Designing a small binder for a peptidase A2 domain

The edge of a beta strand poses an awkward chemical problem. Its backbone offers hydrogen bonds, but water already satisfies them, so a binder must replace those bonds while also accommodating the greasy and charged side chains nearby. The site here, on a peptidase A2 domain-containing protein from a Desulfobacteraceae bacterium, combines such a strand with a helix and several loops.

Target sequence: MIHLYDNYHYNPPAPVLPIIIRIPDSIKQLTTDALVDTGADITCLPRAFIATLRAERASTYDVFAINGVSVGPSDSYFLEFELAGMKELVEVIAIGDEPILGRNLINEFTIQLYGPKQKLEIKSHTK

Starting binder, 88 residues: MTLEELEEIIPLLPDDAEIIDEDGRYIISVKINRDEDDGKITSLRVALRRRSDGSDRFHWLTITFSSDEFTDKELAAELIDDIRFLIS

In silico complex, binder last:
Amino acid sequence: MIHLYDNYHYNPPAPVLPIIIRIPDSIKQLTTDALVDTGADITCLPRAFIATLRAERASTYDVFAINGVSVGPSDSYFLEFELAGMKELVEVIAIGDEPILGRNLINEFTIQLYGPKQKLEIKSHTK
Amino acid sequence: MTLEELEEIIPLLPDDAEIIDEDGRYIISVKINRDEDDGKITSLRVALRRRSDGSDRFHWLTITFSSDEFTDKELAAELIDDIRFLIS
């Protein structure tokens, strides 16, 4: 699957992917674009998205910026993500202002970035 | 119109609606799908757009509900609560 970089919300333009998020068996789902971020250990969602889904807290973590400074505690949640036609149960942290796909999700896929053409390709690995 | 007024009219709407929030920051678009036989809401979808220049797509979040287990009023109330969180 081929996706264009986002140049409306990011400068320089950034690789994003469409995702569907839900609590398993819920009647409600959210659809949004999320940043592909290999520098993030864990997928992050804005707190407002978590509140909208009414997800139950799984755990609380201390979260640190890349400079080692604590950003404070953040709650985690388990959500079903749909990405590239695959469904995955993913732990997310409720932090920040934008949805970010971290390594705990994107490591399940082959992702190729074509920076000069501002596009990316994602392949799922059916086992 | 206000979000409270939108909540009241969603069960009565035949089709889509758009409103501007009280602060004038967002265009809130609601799409309503109904069963052809009984007229119950089968799904609600909402999109939010920033009004300032019309080109901003708030990285958009689309909320979709589907259920035949809930009344139209219950679905409308859920949608309005979600919008309130998102625009706060």
């Amino acid at each position: 699957m081929i996706h264009l970089y986002d140049n409306y919300h990011y400068n320089p333009p950034a690789p994003v992917l469409p995702i569907i998020i839900r609590i398993p068996d819920s009647i409600k789902q959210l659809t949004t674009d999320a940043l592909v971020d290999t520098g993030a250990d864990i997928t992050c969602l804005p707190r407002a998205f978590i509140a909208t889904l009414r997800a139950e807290r799984a755990s609380t973590y201390d979260v640190f910026a890349i400079n080692g400074v604590s950003v404070g505690p953040s709650d985690s949640y388990f959500l079903e993500f749909e990405l590239a036609g695959m469904k995955e149960l993913v732990e997310v942290i409720a932090i920040g202002d934008e949805p970010i796909l971290g390594r705990n999700l994107i490591n399940e896929f082959t992702i190729q970035l074509y920076g000069p053409k501002q596009k990316l390709e994602i392949k799922s690995h059916t086992k | 119109m206000t979000l409270e007024e939108l909540e009241e009219i969603i069960p009565l709407l035949p089709d889509d609606a758009e409103i501007i929030d009280e602060d004038g920051r967002y265009i809130i678009s609601v799409k309503i799908n109904r069963d052809e036989d009984d007229g119950k809401i089968t799904s609600l979808r909402v999109a939010l757009r920033r009004r300032s220049d019309g080109s901003d797509r708030f990285h958009w979040l689309t909320i979709t509900f589907s259920s035949d287990e809930f009344t139209d009023k219950e679905l409308a109330a859920e949608l309005i609560d979600d919008i309130r969180f998102l625009i706060s």

Nothing here rests on a binding experiment: every structure and outcome is computed.

The binder initially pairs its fourth strand with the target's Ile27 to Thr32, while its second helix faces the target's Lys28, Ala51, Thr52 and Arg54. Each step mutates the incumbent, the best design so far, and is judged against it. Mutations always belong to the binder.

Step 1. On the pairing strand, His59 hydrogen-bonds to the target's Asp6 and Thr32 and touches His9 and Tyr10, while Leu61 rests on the target's Leu30 and Phe49. Is His59Pro with Leu61Val enhancing, neutral or detrimental for affinity? Result: Enhancing, by prediction, and this becomes the incumbent. Pro59 gives up those hydrogen bonds and sits against the target's His9 and Pro99, while Val61 keeps both nonpolar partners. Valine suits strands and proline restricts the backbone, so either might steady the binding shape.

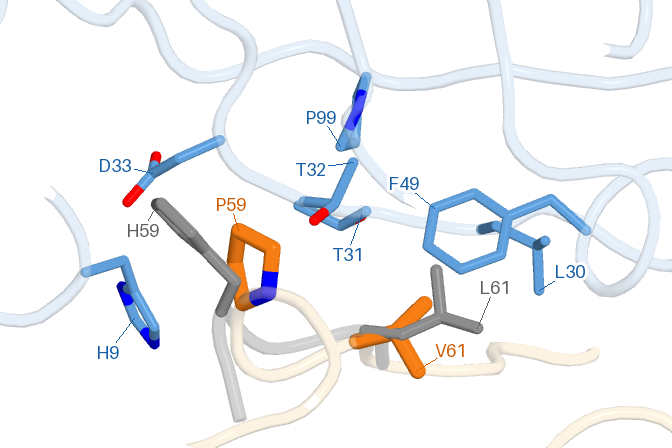
His59Pro and Leu61Val near the target's His9, Leu30, Phe49 and Pro99, with old side chains gray, new ones orange and target residues blue. Dashes in these pictures mark polar contacts in a single prediction; the text counts only contacts that most of the models share.

Step 2. The binder's loop residue Phe70 leans on the target's Ile27. Is Phe70Val worth making? Result: Probably not; binding is predicted to fall, and the incumbent stays. Val70 has no lasting contact with the target, presumably because it is too short to reach Ile27.

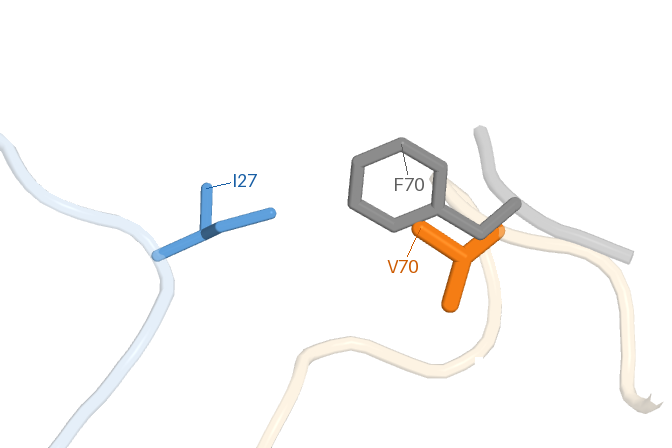
Phe70Val beside the target's Ile27.

Step 3. The binder's Trp60 and Thr62 hydrogen-bond through their backbones to the target's Thr32 and Thr31. On the helix, Asp82 forms salt bridges with the target's Lys28 and Arg54 and touches Thr52. Which label fits Trp60Lys, Thr62Asn and Asp82Asn together: beneficial, detrimental or neutral? Result: Strongly detrimental in the prediction, so the set is dropped. No reliable bound arrangement emerges. Neutralizing Asp82 could be costly, as could weakening the strand, but the effects cannot be separated.

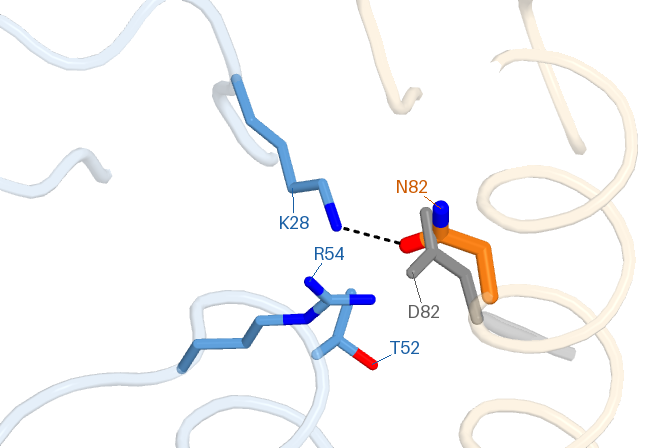
Asp82Asn with the target's Lys28, Thr52 and Arg54.

Step 4. The binder's loop residue Asp56 hydrogen-bonds to the target's His9. On the helix, Glu78 pairs with the target's Lys28 and Arg54, and Leu86 touches Phe49. Can the Asp56Lys, Glu78Lys, Leu86Arg variant out-bind the incumbent? Result: No, it is predicted to fall far short and is discarded. Its placement on the target is uncertain. Charge repulsion at 78 is a plausible cause, and so is putting arginine into a nonpolar contact.

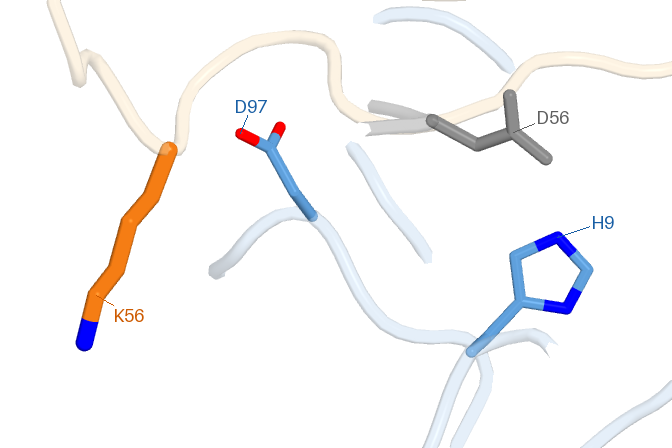
Asp56Lys, overlaid on the earlier design's pose, near the target's His9 and Asp97.

Step 5. Early in the pairing strand, the binder's Phe58 lies against the target's Phe49. How should we classify Phe58Glu: enhancing, neutral or detrimental? Result: Enhancing for predicted affinity, giving a new incumbent. Glu58 itself has no steady partner, but the binder's Arg50 now hydrogen-bonds to the target's His9, and its Arg57 meets Tyr8. The binder's Thr64 and Glu78 lose packing against the target's Gln29 and Lys28. The benefit may be indirect, with this end of the binder settling differently against the target's loop.

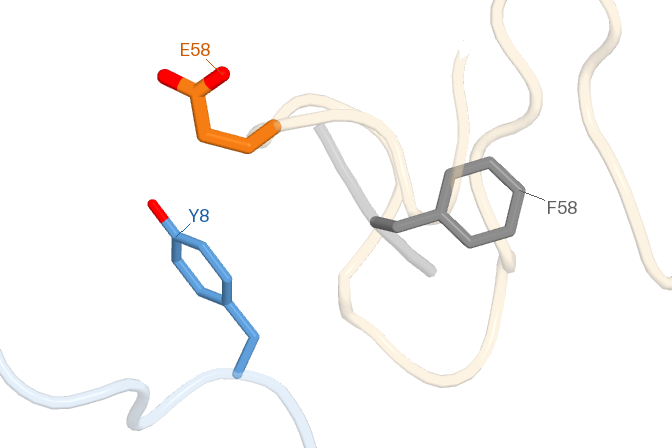
Phe58Glu near the target's Tyr8, with the old binder overlaid on the new pose.

Step 6. On the binder's helix, Glu78 pairs with the target's Lys28, Asp81 grazes Arg54, and Asp82 bridges both while touching Thr52. Are Glu78Arg, Asp81Glu and Asp82Pro worth trying together? Result: Probably not; a steep fall in binding is predicted, and the incumbent holds. The model finds no convincing complex. Two acids facing positive charges are gone, and proline may also disrupt the helix.

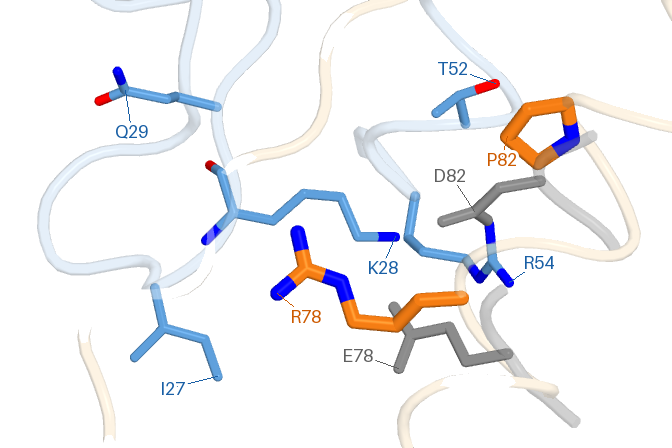
Glu78Arg and Asp82Pro, overlaid on the earlier design's pose, near the target's Lys28, Thr52 and Arg54.

Step 7. The binder's strand residue Phe65 lies against the target's Lys28. Would you call Phe65Asp beneficial, detrimental or neutral? Result: Detrimental, by a large predicted margin, and it is not kept. The binder no longer has a dependable pose. An acid beside lysine sounds attractive, but lysine also has a long hydrocarbon stem, which this position probably needs to cover. Aspartate is also a poor strand former.

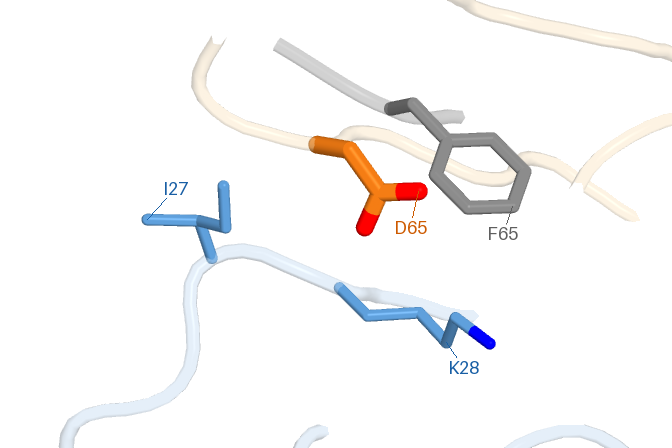
Phe65Asp beside the target's Ile27 and Lys28.

Step 8. The binder's Thr62 pairs backbone to backbone with the target's Thr31, and its Glu78 forms a salt bridge with Lys28. Can Thr62Asp with Glu78Ala beat the incumbent? Result: No, predicted binding is much weaker, so both are dropped. Asp62 keeps the backbone bond, but Ala78 loses touch with the target. The binder's Arg50 also lets go of the target's His9, and its Ile63 leaves Thr52. A missing salt bridge and a less stable strand could both contribute.

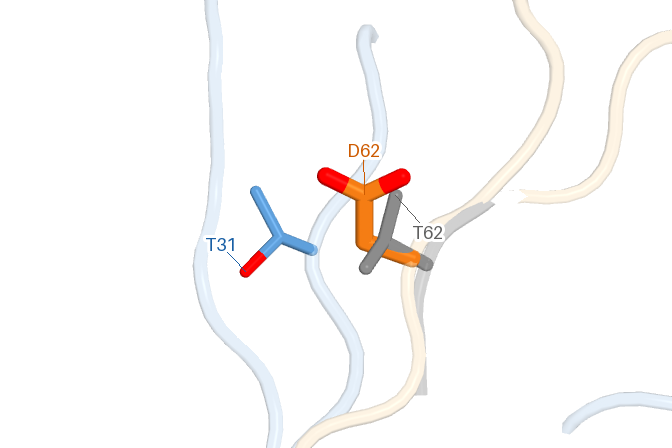
Thr62Asp opposite the target's Thr31.

Step 9. The binder's Thr62 again offers its backbone to the target's Thr31, and its Phe65 covers Lys28. Is Thr62Met with Phe65Trp enhancing, neutral or detrimental? Result: Detrimental to predicted affinity; the incumbent remains. Met62 keeps the backbone bond and adds packing on Thr31, while Trp65 still meets Lys28. These contacts do not explain the loss, though tryptophan may be too bulky.

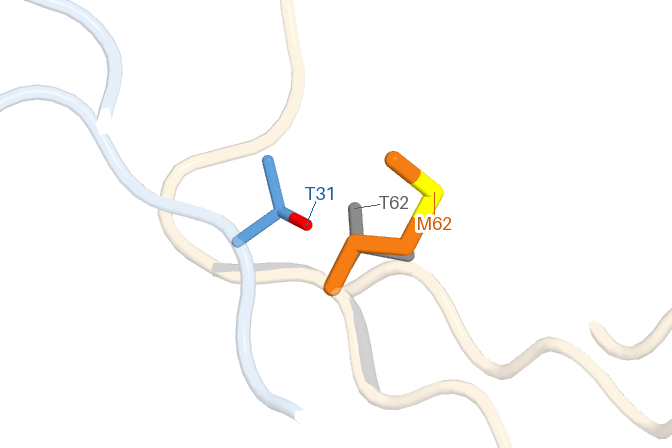
Thr62Met opposite the target's Thr31.

Step 10. The binder's loop residue Asp53 touches the target's Tyr8, and its Glu78 pairs with Lys28. Is it worth combining Asp53Glu and Glu78Ala? Result: Probably not, since weaker binding is expected, and neither is retained. Glu53 trades Tyr8 for a hydrogen bond to the target's His9. As in step 8, Ala78 has no steady partner and the binder's Ile63 loses the target's Thr52. The recurrence suggests that Glu78 matters, while the milder decline here hints that Asp62 did additional harm there.

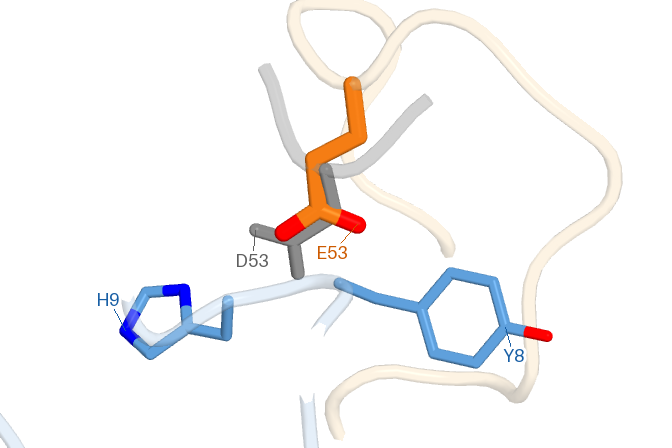
Asp53Glu near the target's Tyr8 and His9.

Step 11. Three binder residues change: Thr62, paired with the target's Thr31; Phe65, against Lys28; and the helix residue Phe85, against Ala51. Are Thr62Ile, Phe65Asn and Phe85Gln collectively beneficial, detrimental or neutral? Result: Detrimental, according to the model, and the trio is set aside. Ile62 preserves the backbone bond, Asn65 still touches Lys28, and Gln85 shifts to the target's Thr52. Replacing two nonpolar rings with polar amides may weaken the packing, although no single mutation can be blamed.

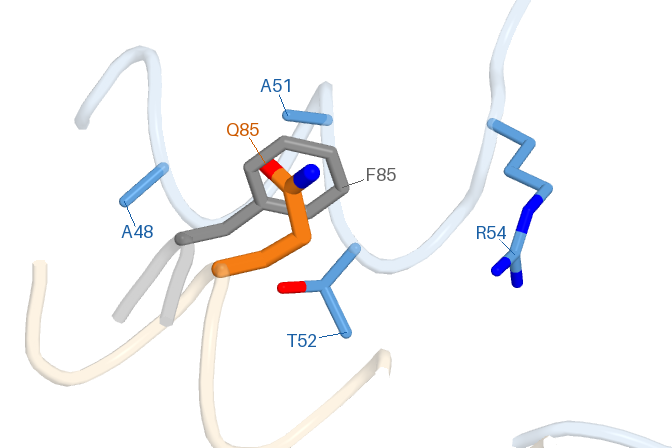
Phe85Gln near the target's Ala48, Ala51, Thr52 and Arg54.

Step 12. In mid-strand, the binder's Ile63 nestles among the target's Lys28, Leu30 and Thr52. Can Ile63Leu out-bind the incumbent? Result: No, the prediction is roughly a tie, and Ile63 stays. Leu63 touches the same residues, and the binder's Leu86 picks up Thr52. The spot apparently accepts either shape of a similarly sized hydrocarbon.

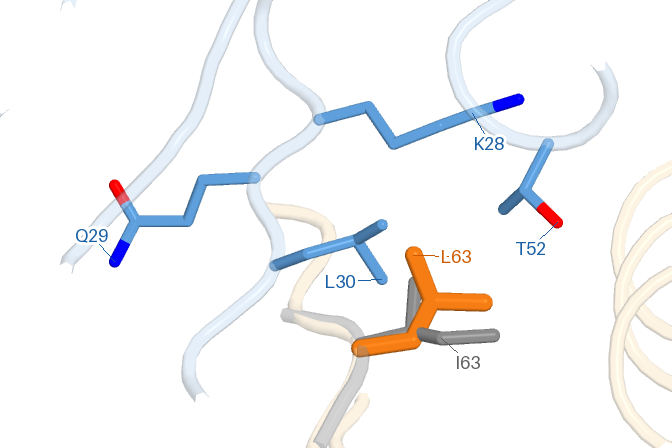
Ile63Leu among the target's Lys28, Gln29, Leu30 and Thr52.

Step 13. The binder's Trp60 bonds through its backbone to the target's Thr32 and packs against Phe49. Does Trp60Ile count as enhancing, neutral or detrimental? Result: Detrimental for modelled affinity, so tryptophan is retained. Ile60 keeps the backbone bond but misses Phe49, and the binder's Arg50 loses its packing on the target's His9 and its salt bridge to Glu98. The large ring probably both reaches Phe49 and helps position Arg50.

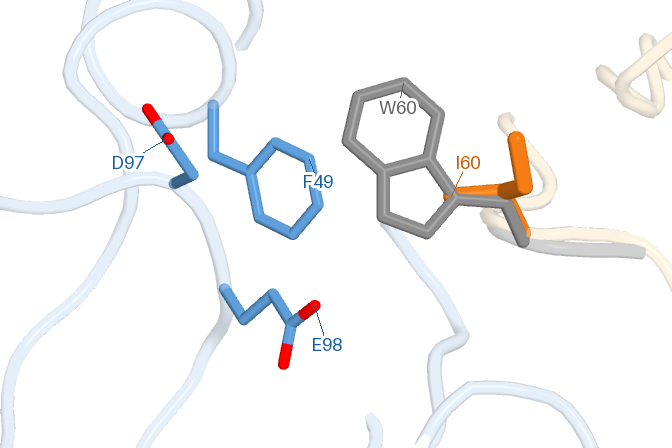
Trp60Ile near the target's Phe49, Asp97 and Glu98.

Step 14. The binder's loop residue Arg57 touches the target's Tyr8, its Ile63 sits among Lys28, Leu30 and Thr52, and its Glu78 pairs with Lys28. Are Arg57Leu, Ile63Thr and Glu78Leu worthwhile? Result: Probably not; a large drop in binding is predicted, and the incumbent stands. The binder docks differently, with Thr63 against the target's Ile27 and neither new leucine making steady contact. Changing several anchors together probably undermines the original arrangement.

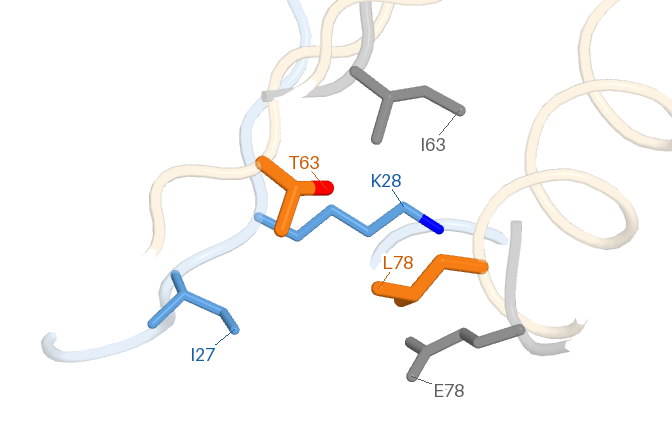
Ile63Thr and Glu78Leu near the target's Ile27 and Lys28, with the old binder overlaid on the new pose.

Step 15. Late in the strand, the binder's Ser66 makes a backbone hydrogen bond with the target's Ile27. Which describes Ser66Thr: beneficial, detrimental or neutral? Result: Neutral, with little change predicted, so serine stays. Thr66 makes the same bond. Because this contact uses the backbone, an extra methyl group probably has little to add.

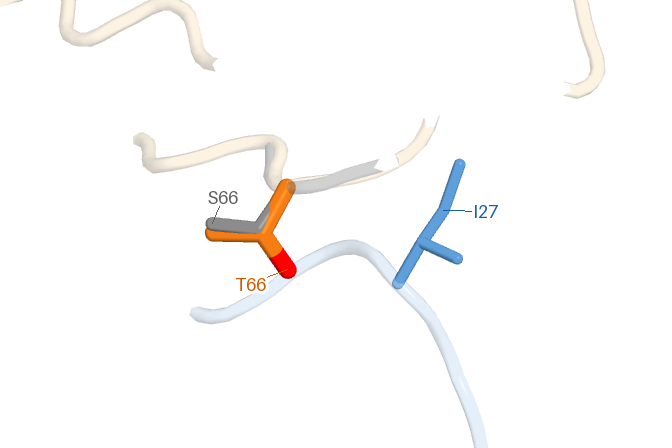
Ser66Thr beside the target's Ile27.

Step 16. The binder's Phe65 rests on the target's Lys28. Can Phe65Leu outdo the incumbent? Result: Yes, by prediction it can, and it takes over. Leu65 still covers Lys28, and the binder's Glu78 and Asp82 now pack against that lysine too. The salt bridge to the target's Arg54 passes from the binder's Asp82 to Asp81. Leucine may leave the acids more room while keeping the nonpolar surface that aspartate and asparagine lack.

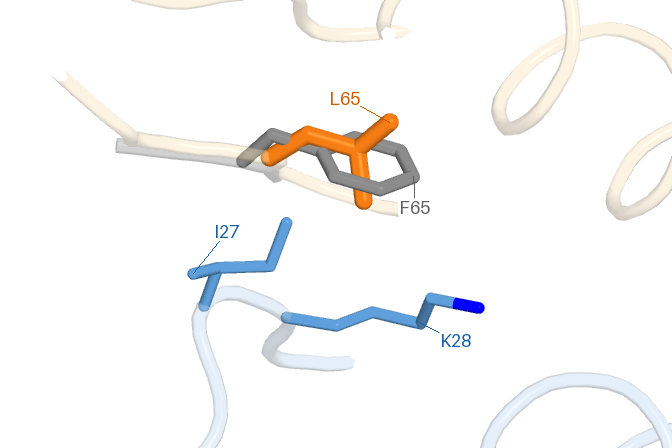
Phe65Leu beside the target's Ile27 and Lys28.

Step 17. The binder's Arg49, on its third strand, has no steady target contact. Its Ile63 touches the target's Lys28, Leu30 and Thr52, and its Phe85 touches Ala51. Are Arg49Asp, Ile63Leu and Phe85Leu together enhancing, neutral or detrimental? Result: Enhancing, the model predicts, and all three are kept. Asp49 remains unengaged, Leu63 holds Leu30 and Thr52 but not Lys28, and Leu85 keeps Ala51. The binder's Glu58 gains a hydrogen bond to the target's His9 and its Val61 reaches Thr32, while its Asp81 loses the bridge to Arg54. Ile63Leu alone was neutral earlier, so the gain may come from the other mutations or the combination.

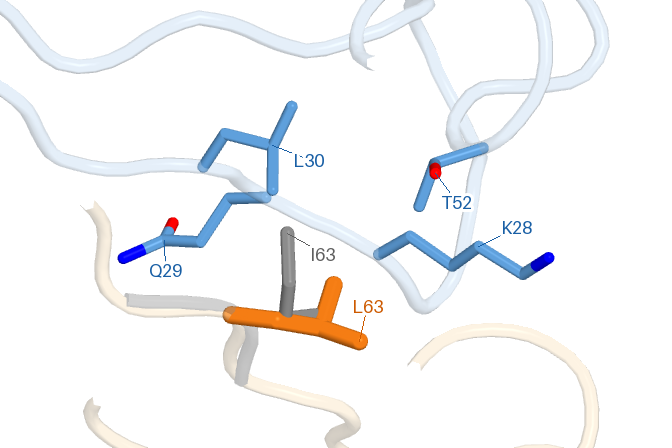
Ile63Leu with the target's Lys28, Gln29, Leu30 and Thr52.

The best design overall is the one from step 17, carrying Arg49Asp, Phe58Glu, His59Pro, Leu61Val, Ile63Leu, Phe65Leu and Phe85Leu. Its interface is modelled with confidence, and its predicted binding is far better than the starting binder's.

Final sequence: MTLEELEEIIPLLPDDAEIIDEDGRYIISVKINRDEDDGKITSLRVALDRRSDGSDREPWVTLTLSSDEFTDKELAAELIDDIRLLIS

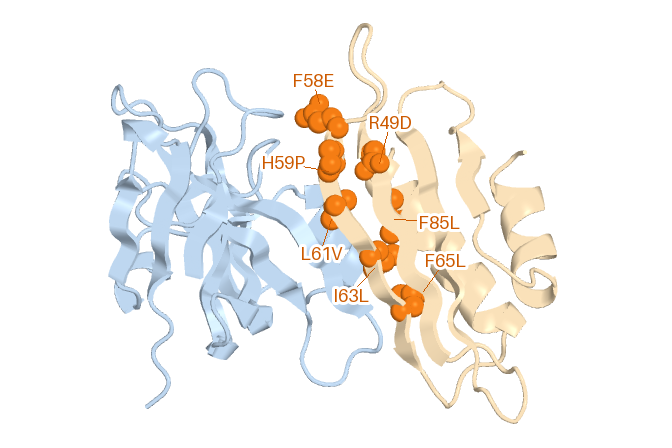
The final complex, with the target pale blue, the binder pale orange and side chains that differ from the start shown as orange spheres.

So what does this target want? The predictions favor a binder strand whose backbone at 60, 62, 64 and 66 pairs with the target's Thr32, Thr31, Gln29 and Ile27. Between those positions, they favor medium-sized nonpolar side chains: valine at 61 against the target's Leu30 and Phe49, leucine or isoleucine at 63 against Leu30 and Thr52, and leucine at 65 over Lys28. Large rings appear useful at binder positions 60 and 70, where they reach the target's Phe49 and Ile27.

On the binder's helix, the favored pattern is acids at 78 and 82 facing the target's Lys28 and Arg54, with leucines at 85 and 86 against the target's helix. At the other end of the interface, the binder's Arg50, Glu58 and Pro59 engage the loop holding the target's Tyr8 and His9.

The predictions argue against aspartate at 65 and against shrinking Trp60 or Phe70. Every variant that removes the acid at 78 or 82, or replaces Thr62, also fares worse, although those mutations always come with others and so warrant a more tentative warning.